# A helical minibinder on the acidic face of a bacterial calcium binding protein

The starting design is an 87-residue minibinder that rests two helices and a loop against its target, a bacterial calcium binding protein.

Target sequence: MSRSKRATIDALIAEATVDCYNDSECVTGFYTMLEDNLAVPFRTAVLGVDVTVTGVDLGVDDQITAVCTRDRAKQRVPVLDLPLPTPPPDGVQWIDAYRHWLRGM

Starting design: MSKKKEKKKIKKHIIKFLELQYKKYAEKYGENDPDSKKLYKSYKKIKNLFKKGKDKEAIKAVKKFIEFMKNNDLDYRFTRRLVRKLQ

Backbone model:
């Protein structure tokens, strides 16, 4: 990762985790950035199945999930495992920041 | 980021974190527990008050929720820090 790209990611991490003092607080911070900034709905394919991503969720397990729908079915996919379409929706930089924050833990 | 946008982000952060504290409590004691029901109502009230722009009333309700969290070994300090930034 280039120095310029790393500096951008670090700034996003700092913004998402402002005033956070433990991991659960930080994950909630990344969730709120994704909920506010990830452009939904968008379509993608999960294991070859075409789905619509309608939002993100965060449960008591501190896992951020993408809410995927097809017809009347709904399934949650860990957001870090979500395949992204080309072009990606606006807001995917927050997924990248969350991924890098987890790896740096 | 403008102070208005920053405060909107803080409110969303509080609302989500309180939802999670309610869910942790309800997972332990059940959704039908009297205190679980009170927390759910309080969470919904806070969410609605912030959405209506009734911030002073919402903050008062959040402070009551913070006292419950403190007395029940839930993480209240994050919410307290965020409320201070709204005031």
């Amino acid at each position: 990762m280039s120095r310029s790209k790393r500096a951008t990611i670090d700034a996003l991490i700092a913004e998402a985790t402002v005033d956070c003092y433990n991991d659960s607080e930080c994950v909630t911070g990344f969730y709120t950035m994704l909920e506010d900034n990830l452009a939904v709905p968008f379509r993608t394919a999960v294991l070859g199945v075409d789905v619509t991503v309608t939002g993100v969720d965060l449960g008591v397990d501190d896992q951020i999930t993408a809410v995927c729908t097809r017809d009347r079915a709904k399934q949650r996919v860990p957001v870090l495992d979500l395949p992204l379409p080309t072009p990606p929706p606006d807001g995917v930089q927050w997924i990248d920041a969350y991924r890098h924050w987890l790896r740096g833990m | 980021m403008s102070k208005k946008k920053e405060k909107k982000k803080i409110k969303k952060h509080i609302i989500k974190f309180l939802e999670l504290q309610y869910k942790k409590y309800a997972e332990k004691y059940g959704e039908n527990d009297p205190d679980s029901k009170k927390l759910y109502k309080s969470y919904k009230k806070i969410k609605n008050l912030f959405k209506k722009g009734k911030d002073k009333e919402a903050i008062k309700a959040v402070k009551k929720f913070i006292e419950f969290m403190k007395n029940n070994d839930l993480d209240y300090r994050f919410t307290r820090r965020l409320v201070r930034k709204l005031q």

On binder helix 1, K9, K12 and K16 pair with target carboxylates, H13 and F17 lie against target T28, and L20, K23 and K24 cover target L58 to V60. Binder helix 4 brings F78, R81 and K85 to the stretch from target D19 to E25.

All structures and binding changes here are computed, and none has been confirmed by measurement. Each mutant is built on and compared with the baseline, the best design so far. Edits always name binder residues.

## The two contact helices

Problem: Binder K16 touches target T28, Y31 and L58 and pairs with D57, while binder L20 lies on target L58 and G59. After K16I and L20F, how well does this binder bind?

Solution: About as well as before, by prediction, so neither edit is kept. The mutant has no reliable placement, leaving no contacts to explain the result.

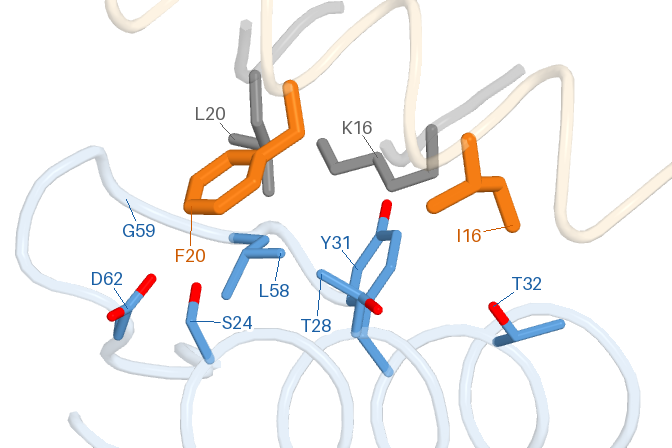
K16I and L20F near target T28, Y31 and L58, with old side chains gray, new ones orange and target residues blue. Here and below, any dashes link polar atoms that lie close in one sampled model; the discussion ignores those that don't recur across predictions.

Problem: Binder R81 touches target Y21, pairs with E25 and hydrogen-bonds to the D19 backbone, while binder L82 grazes target D19. Do R81E and L82D help or hurt?

Solution: They are predicted to hurt. The pose is uncertain, but two added carboxylates plausibly repel this acidic patch.

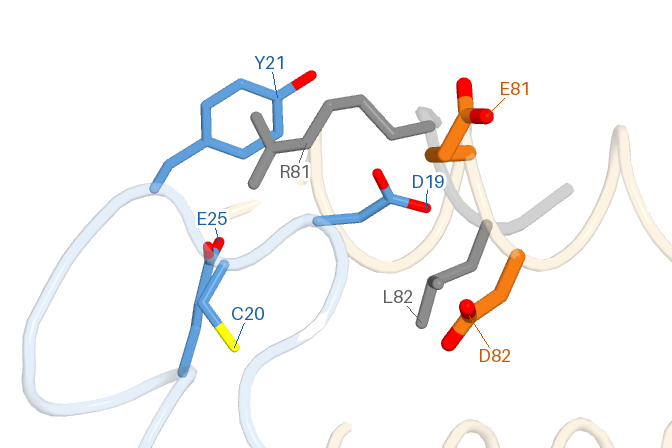
R81E and L82D near target D19, Y21 and E25.

Problem: How does L82F alone, replacing the leucine that grazes target D19, change binding?

Solution: It leaves predicted binding about as is and is not kept. F82 rests on target D19, but binder H13 loses target T28 and G29, perhaps cancelling the gain.

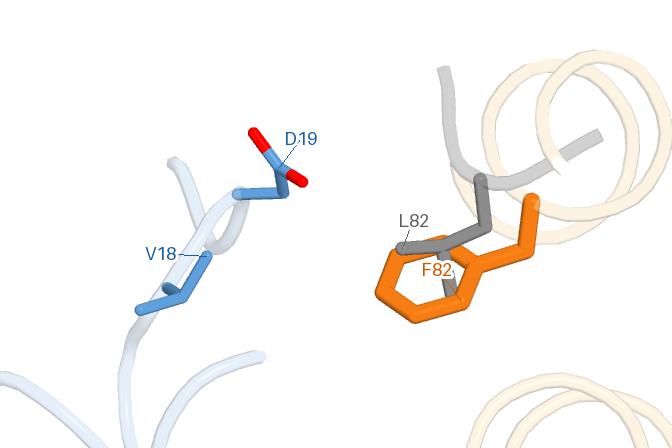
L82F beside target V18 and D19.

Problem: Binder F17 lies on target E25 and T28, and binder R81 holds target D19, Y21 and E25. After F17L and R81M, how well does the mutant bind?

Solution: Less well, by prediction, with no dependable pose. Losing the arginine's salt bridge may matter, though the two effects cannot be separated.

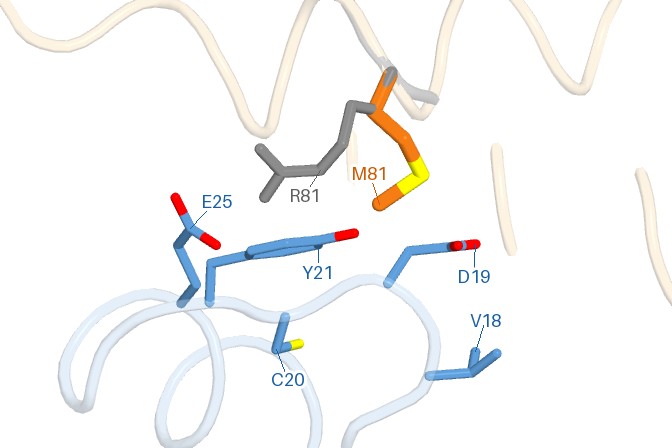
R81M, laid onto the baseline pose, near target D19, Y21 and E25.

Problem: Binder F78 sits against target D19, C20 and E25. Does F78L help or hurt?

Solution: It is predicted to help and enters the baseline. L78 still touches target D19 and E25, and its backbone hydrogen-bonds to E25. Binder K24 gains a hydrogen bond to target S24 and a salt bridge to D62. The smaller side chain may let both helices settle differently.

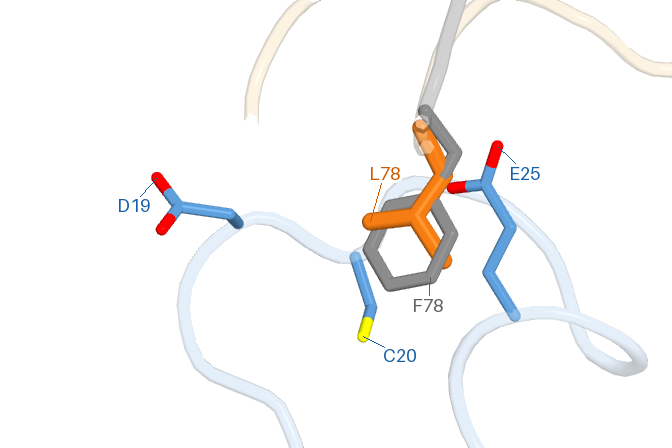
F78L against target D19, C20 and E25.

## Around target L58 and E25

Problem: Binder K16 contacts target T28, Y31, D57 and L58, and binder K24 contacts target S24, V60 and D62. How do K16F and K24F change binding?

Solution: They sharply erode predicted binding, and no clear pose emerges. The likely cause is that aromatic rings cannot replace the lysines' salt bridges.

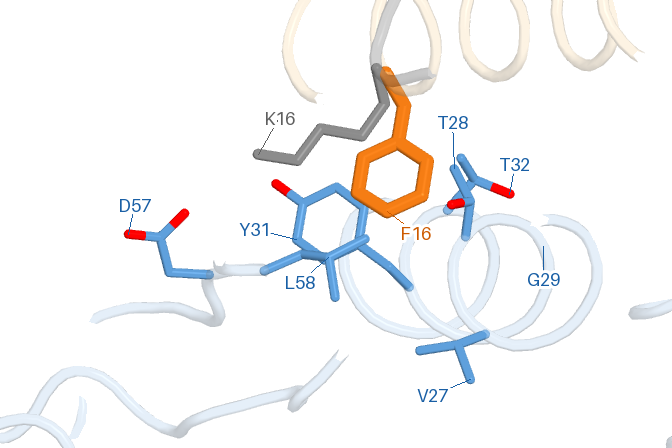
K16F, laid onto the baseline pose, near target Y31, D57 and L58.

Problem: Binder L20 now only skims the target around T28 and L58 to V60. After L20F alone, how well does the mutant bind?

Solution: It is expected to bind less well. F20 presses on target T28, L58 and V60, while binder H13 loses contact with target G29 and T32. The bulkier ring may displace helix 1.

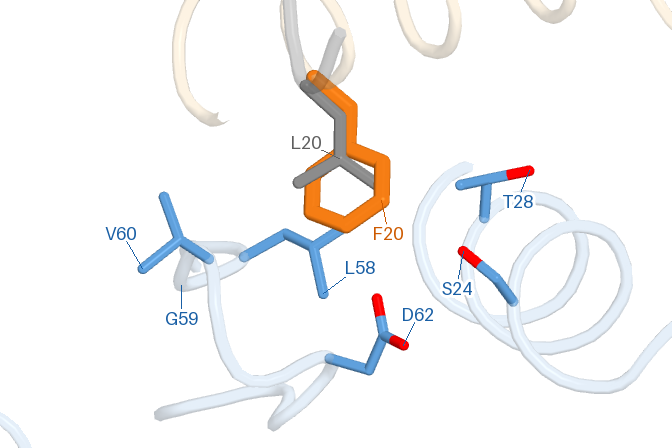
L20F among target T28, L58 and V60.

Problem: Binder R77 only brushes target E25. Does R77A help or hurt?

Solution: Neither, by prediction, so R77 stays. Alanine also brushes target E25, suggesting that the long side chain adds little in this pose.

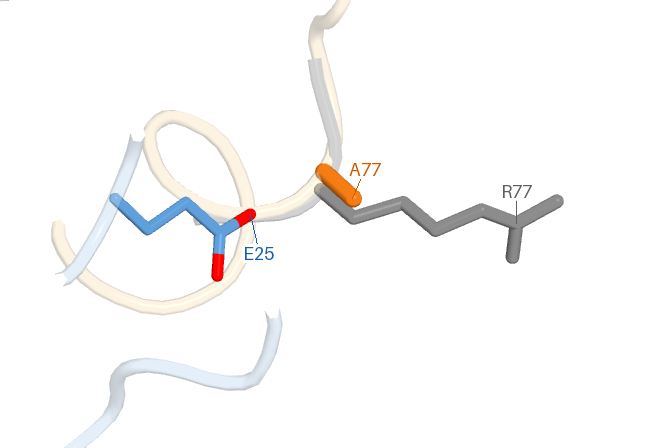
R77A beside target E25.

Problem: How does R77V, at that same light contact with target E25, change binding?

Solution: It erodes predicted binding. V77 makes no lasting contact, and binder K24 loses target S24 and D62. Those bonds also vanish with R77A, so valine's poor fit to helices is a likelier explanation.

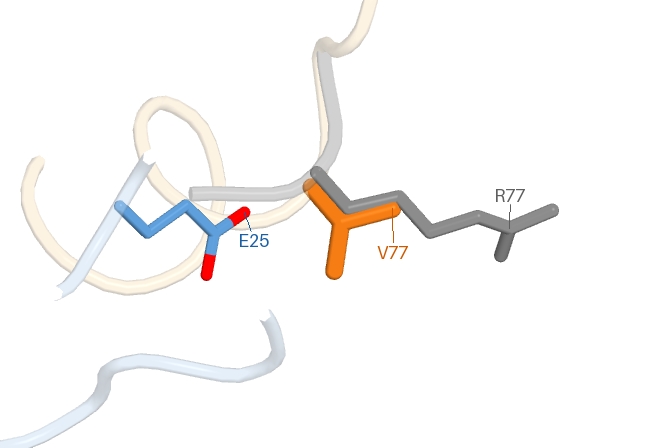
R77V near target E25.

## Along binder helix 1

Problem: Binder F17 leans on target E25 and T28. After F17N, how well does this binder bind?

Solution: About as well in the prediction, and the baseline stands. N17 has no lasting target contact. Regained bonds from binder K12 to target E35 and binder K16 to target L58 may compensate.

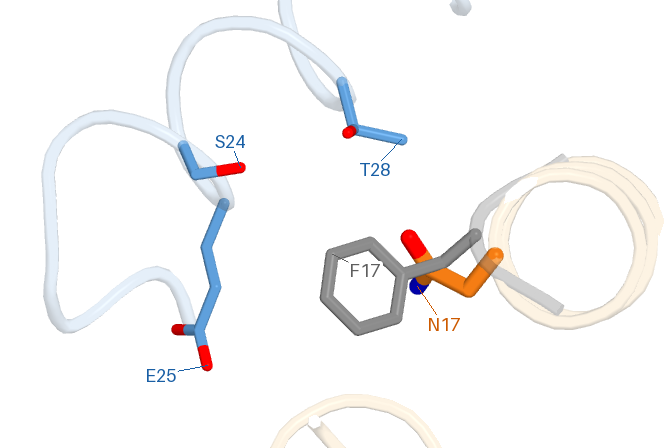
F17N near target S24, E25 and T28.

Problem: Binder K24 lies across target V60 and bonds to S24 and D62. Does K24A help or hurt?

Solution: It is predicted to hurt greatly, leaving no trustworthy pose. Alanine offers neither reach nor charge. Together with the earlier mutant containing K24F, this suggests that the lysine is an anchor.

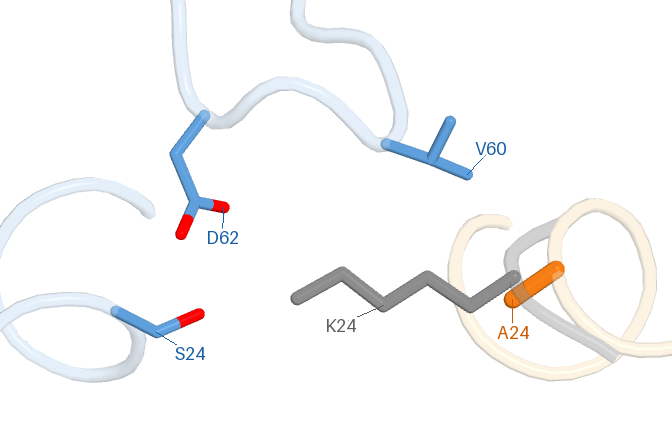
K24A near target S24, V60 and D62.

Problem: Binder Y29 has no persistent contact with the target. How does Y29H change binding?

Solution: It leaves computed binding about as is and is dropped. Histidine also stays clear of the target, which probably explains the tie.

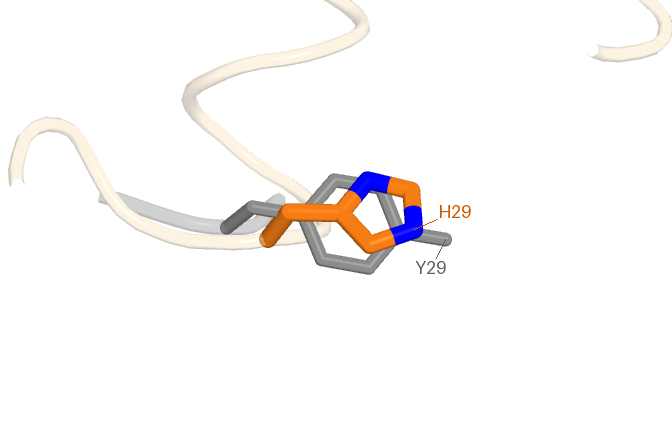
Y29H, with no target residue close enough to draw.

## The binder loop and the helices beside it

Problem: Binder D75 hydrogen-bonds to target N22 but sits near the like charge of E25, while binder Y29 is off the interface. After Y29K and D75N, how well does the mutant bind?

Solution: Far better, by prediction, and both edits join the baseline. The pose shifts: N75 hydrogen-bonds to target S24 and rests on E25, and binder K9 pairs with target D36. Binder K29 makes no stable contact. Relief of repulsion at target E25 is a plausible cause, as is a more positive binder overall, but neither edit is tested alone.

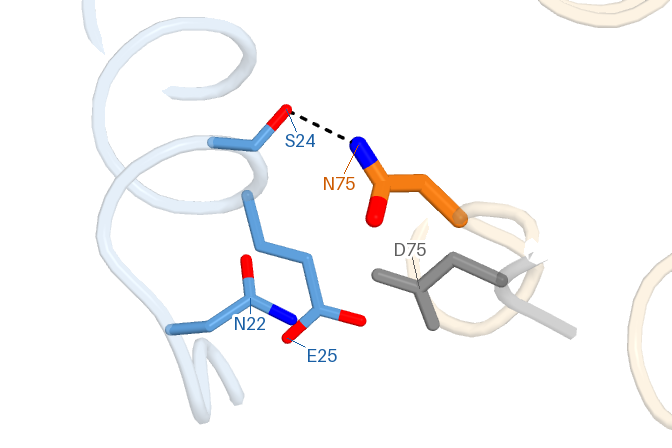
D75N beside target N22, S24 and E25.

Problem: Binder K9 now forms a salt bridge with target D36. Does K9E help or hurt?

Solution: It hurts predicted binding. E9 lies near target E35 and D36, probably turning attraction into repulsion.

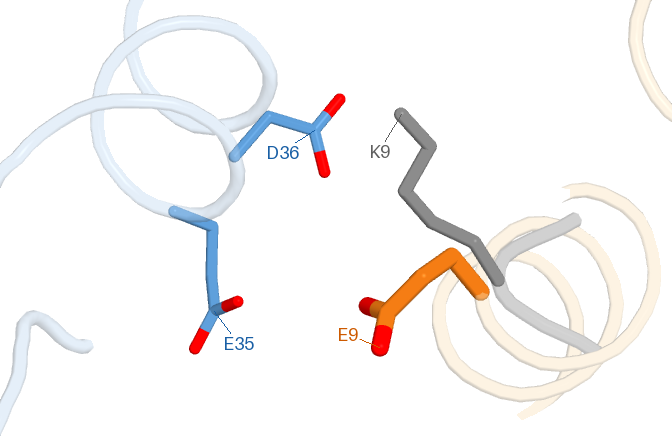
K9E near target E35 and D36.

Problem: In the shifted pose, binder L20 nestles against target L58, G59 and V60. How does L20F change binding here?

Solution: It severely erodes predicted binding, and the placement becomes uncertain. A snugger site may leave less room for the ring, whose cost appears to depend on the surrounding design.

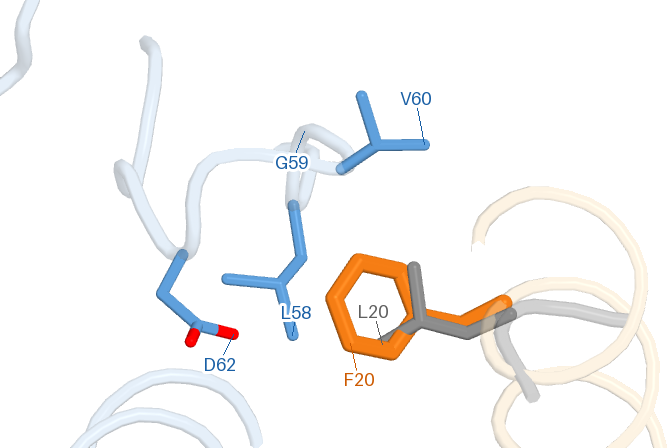
L20F near target L58, G59 and V60.

Problem: Binder L82 now makes no consistent target contact. After L82F on this baseline, how well does the mutant bind?

Solution: It is expected to bind better, and the edit is kept. F82 has no consistent contact either. Binder N75 gains a hydrogen bond to target N22, but the contacts do not clearly explain the improvement.

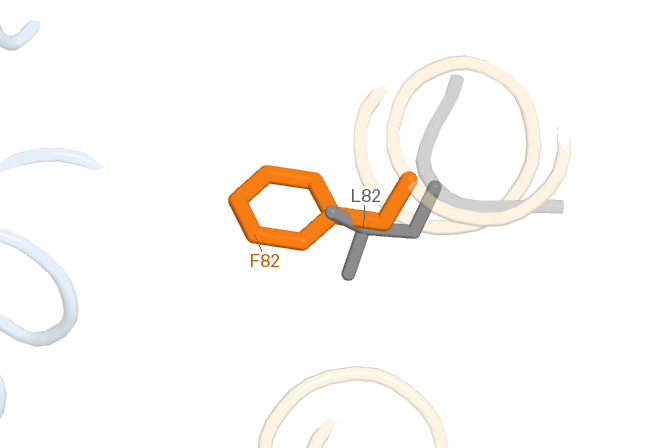
L82F, with no target residue close enough to draw.

## The whole interface

The best design carries Y29K, D75N, F78L and L82F. It is predicted to bind far better than the start, with a confidently modelled interface.

Final design: MSKKKEKKKIKKHIIKFLELQYKKYAEKKGENDPDSKKLYKSYKKIKNLFKKGKDKEAIKAVKKFIEFMKNNDLNYRLTRRFVRKLQ

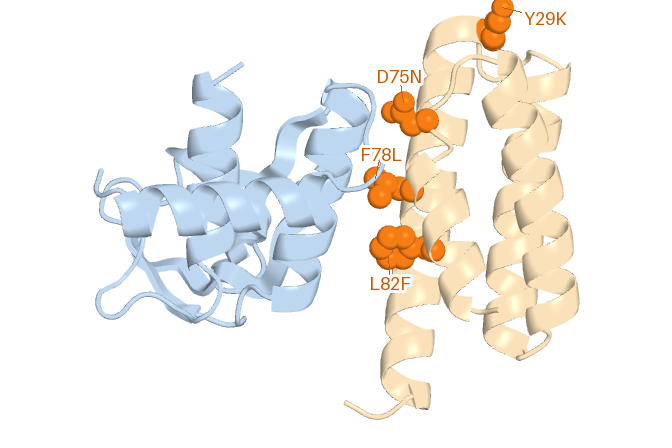
The final complex, with the target pale blue, the binder pale orange and side chains that differ from the start as orange spheres.

The predictions favor a binder that meets this acidic surface with positive or neutral polar side chains. On helix 1, the clearest case is K24, which reaches target S24, V60 and D62. Binder K12 and K16 pair with target E35 and D57, and binder H13 hydrogen-bonds to target D36. Binder position 20 favors leucine against target L58 and G59, while position 17 appears more tolerant.

In the loop and helix 4, the favored arrangement puts neutral N75 (introduced together with K29) by target N22, S24 and E25, and compact L78 against target T28. Binder R77 ends up paired with target E25, and binder R81 bonds to the target V18 backbone. Phenylalanine at binder position 82 is favored only in the later design.

The predictions argue against acidic side chains at binder position 9 or at 81 and 82 together, a bulky ring at 20, valine at 77, and removal of the lysine at 24.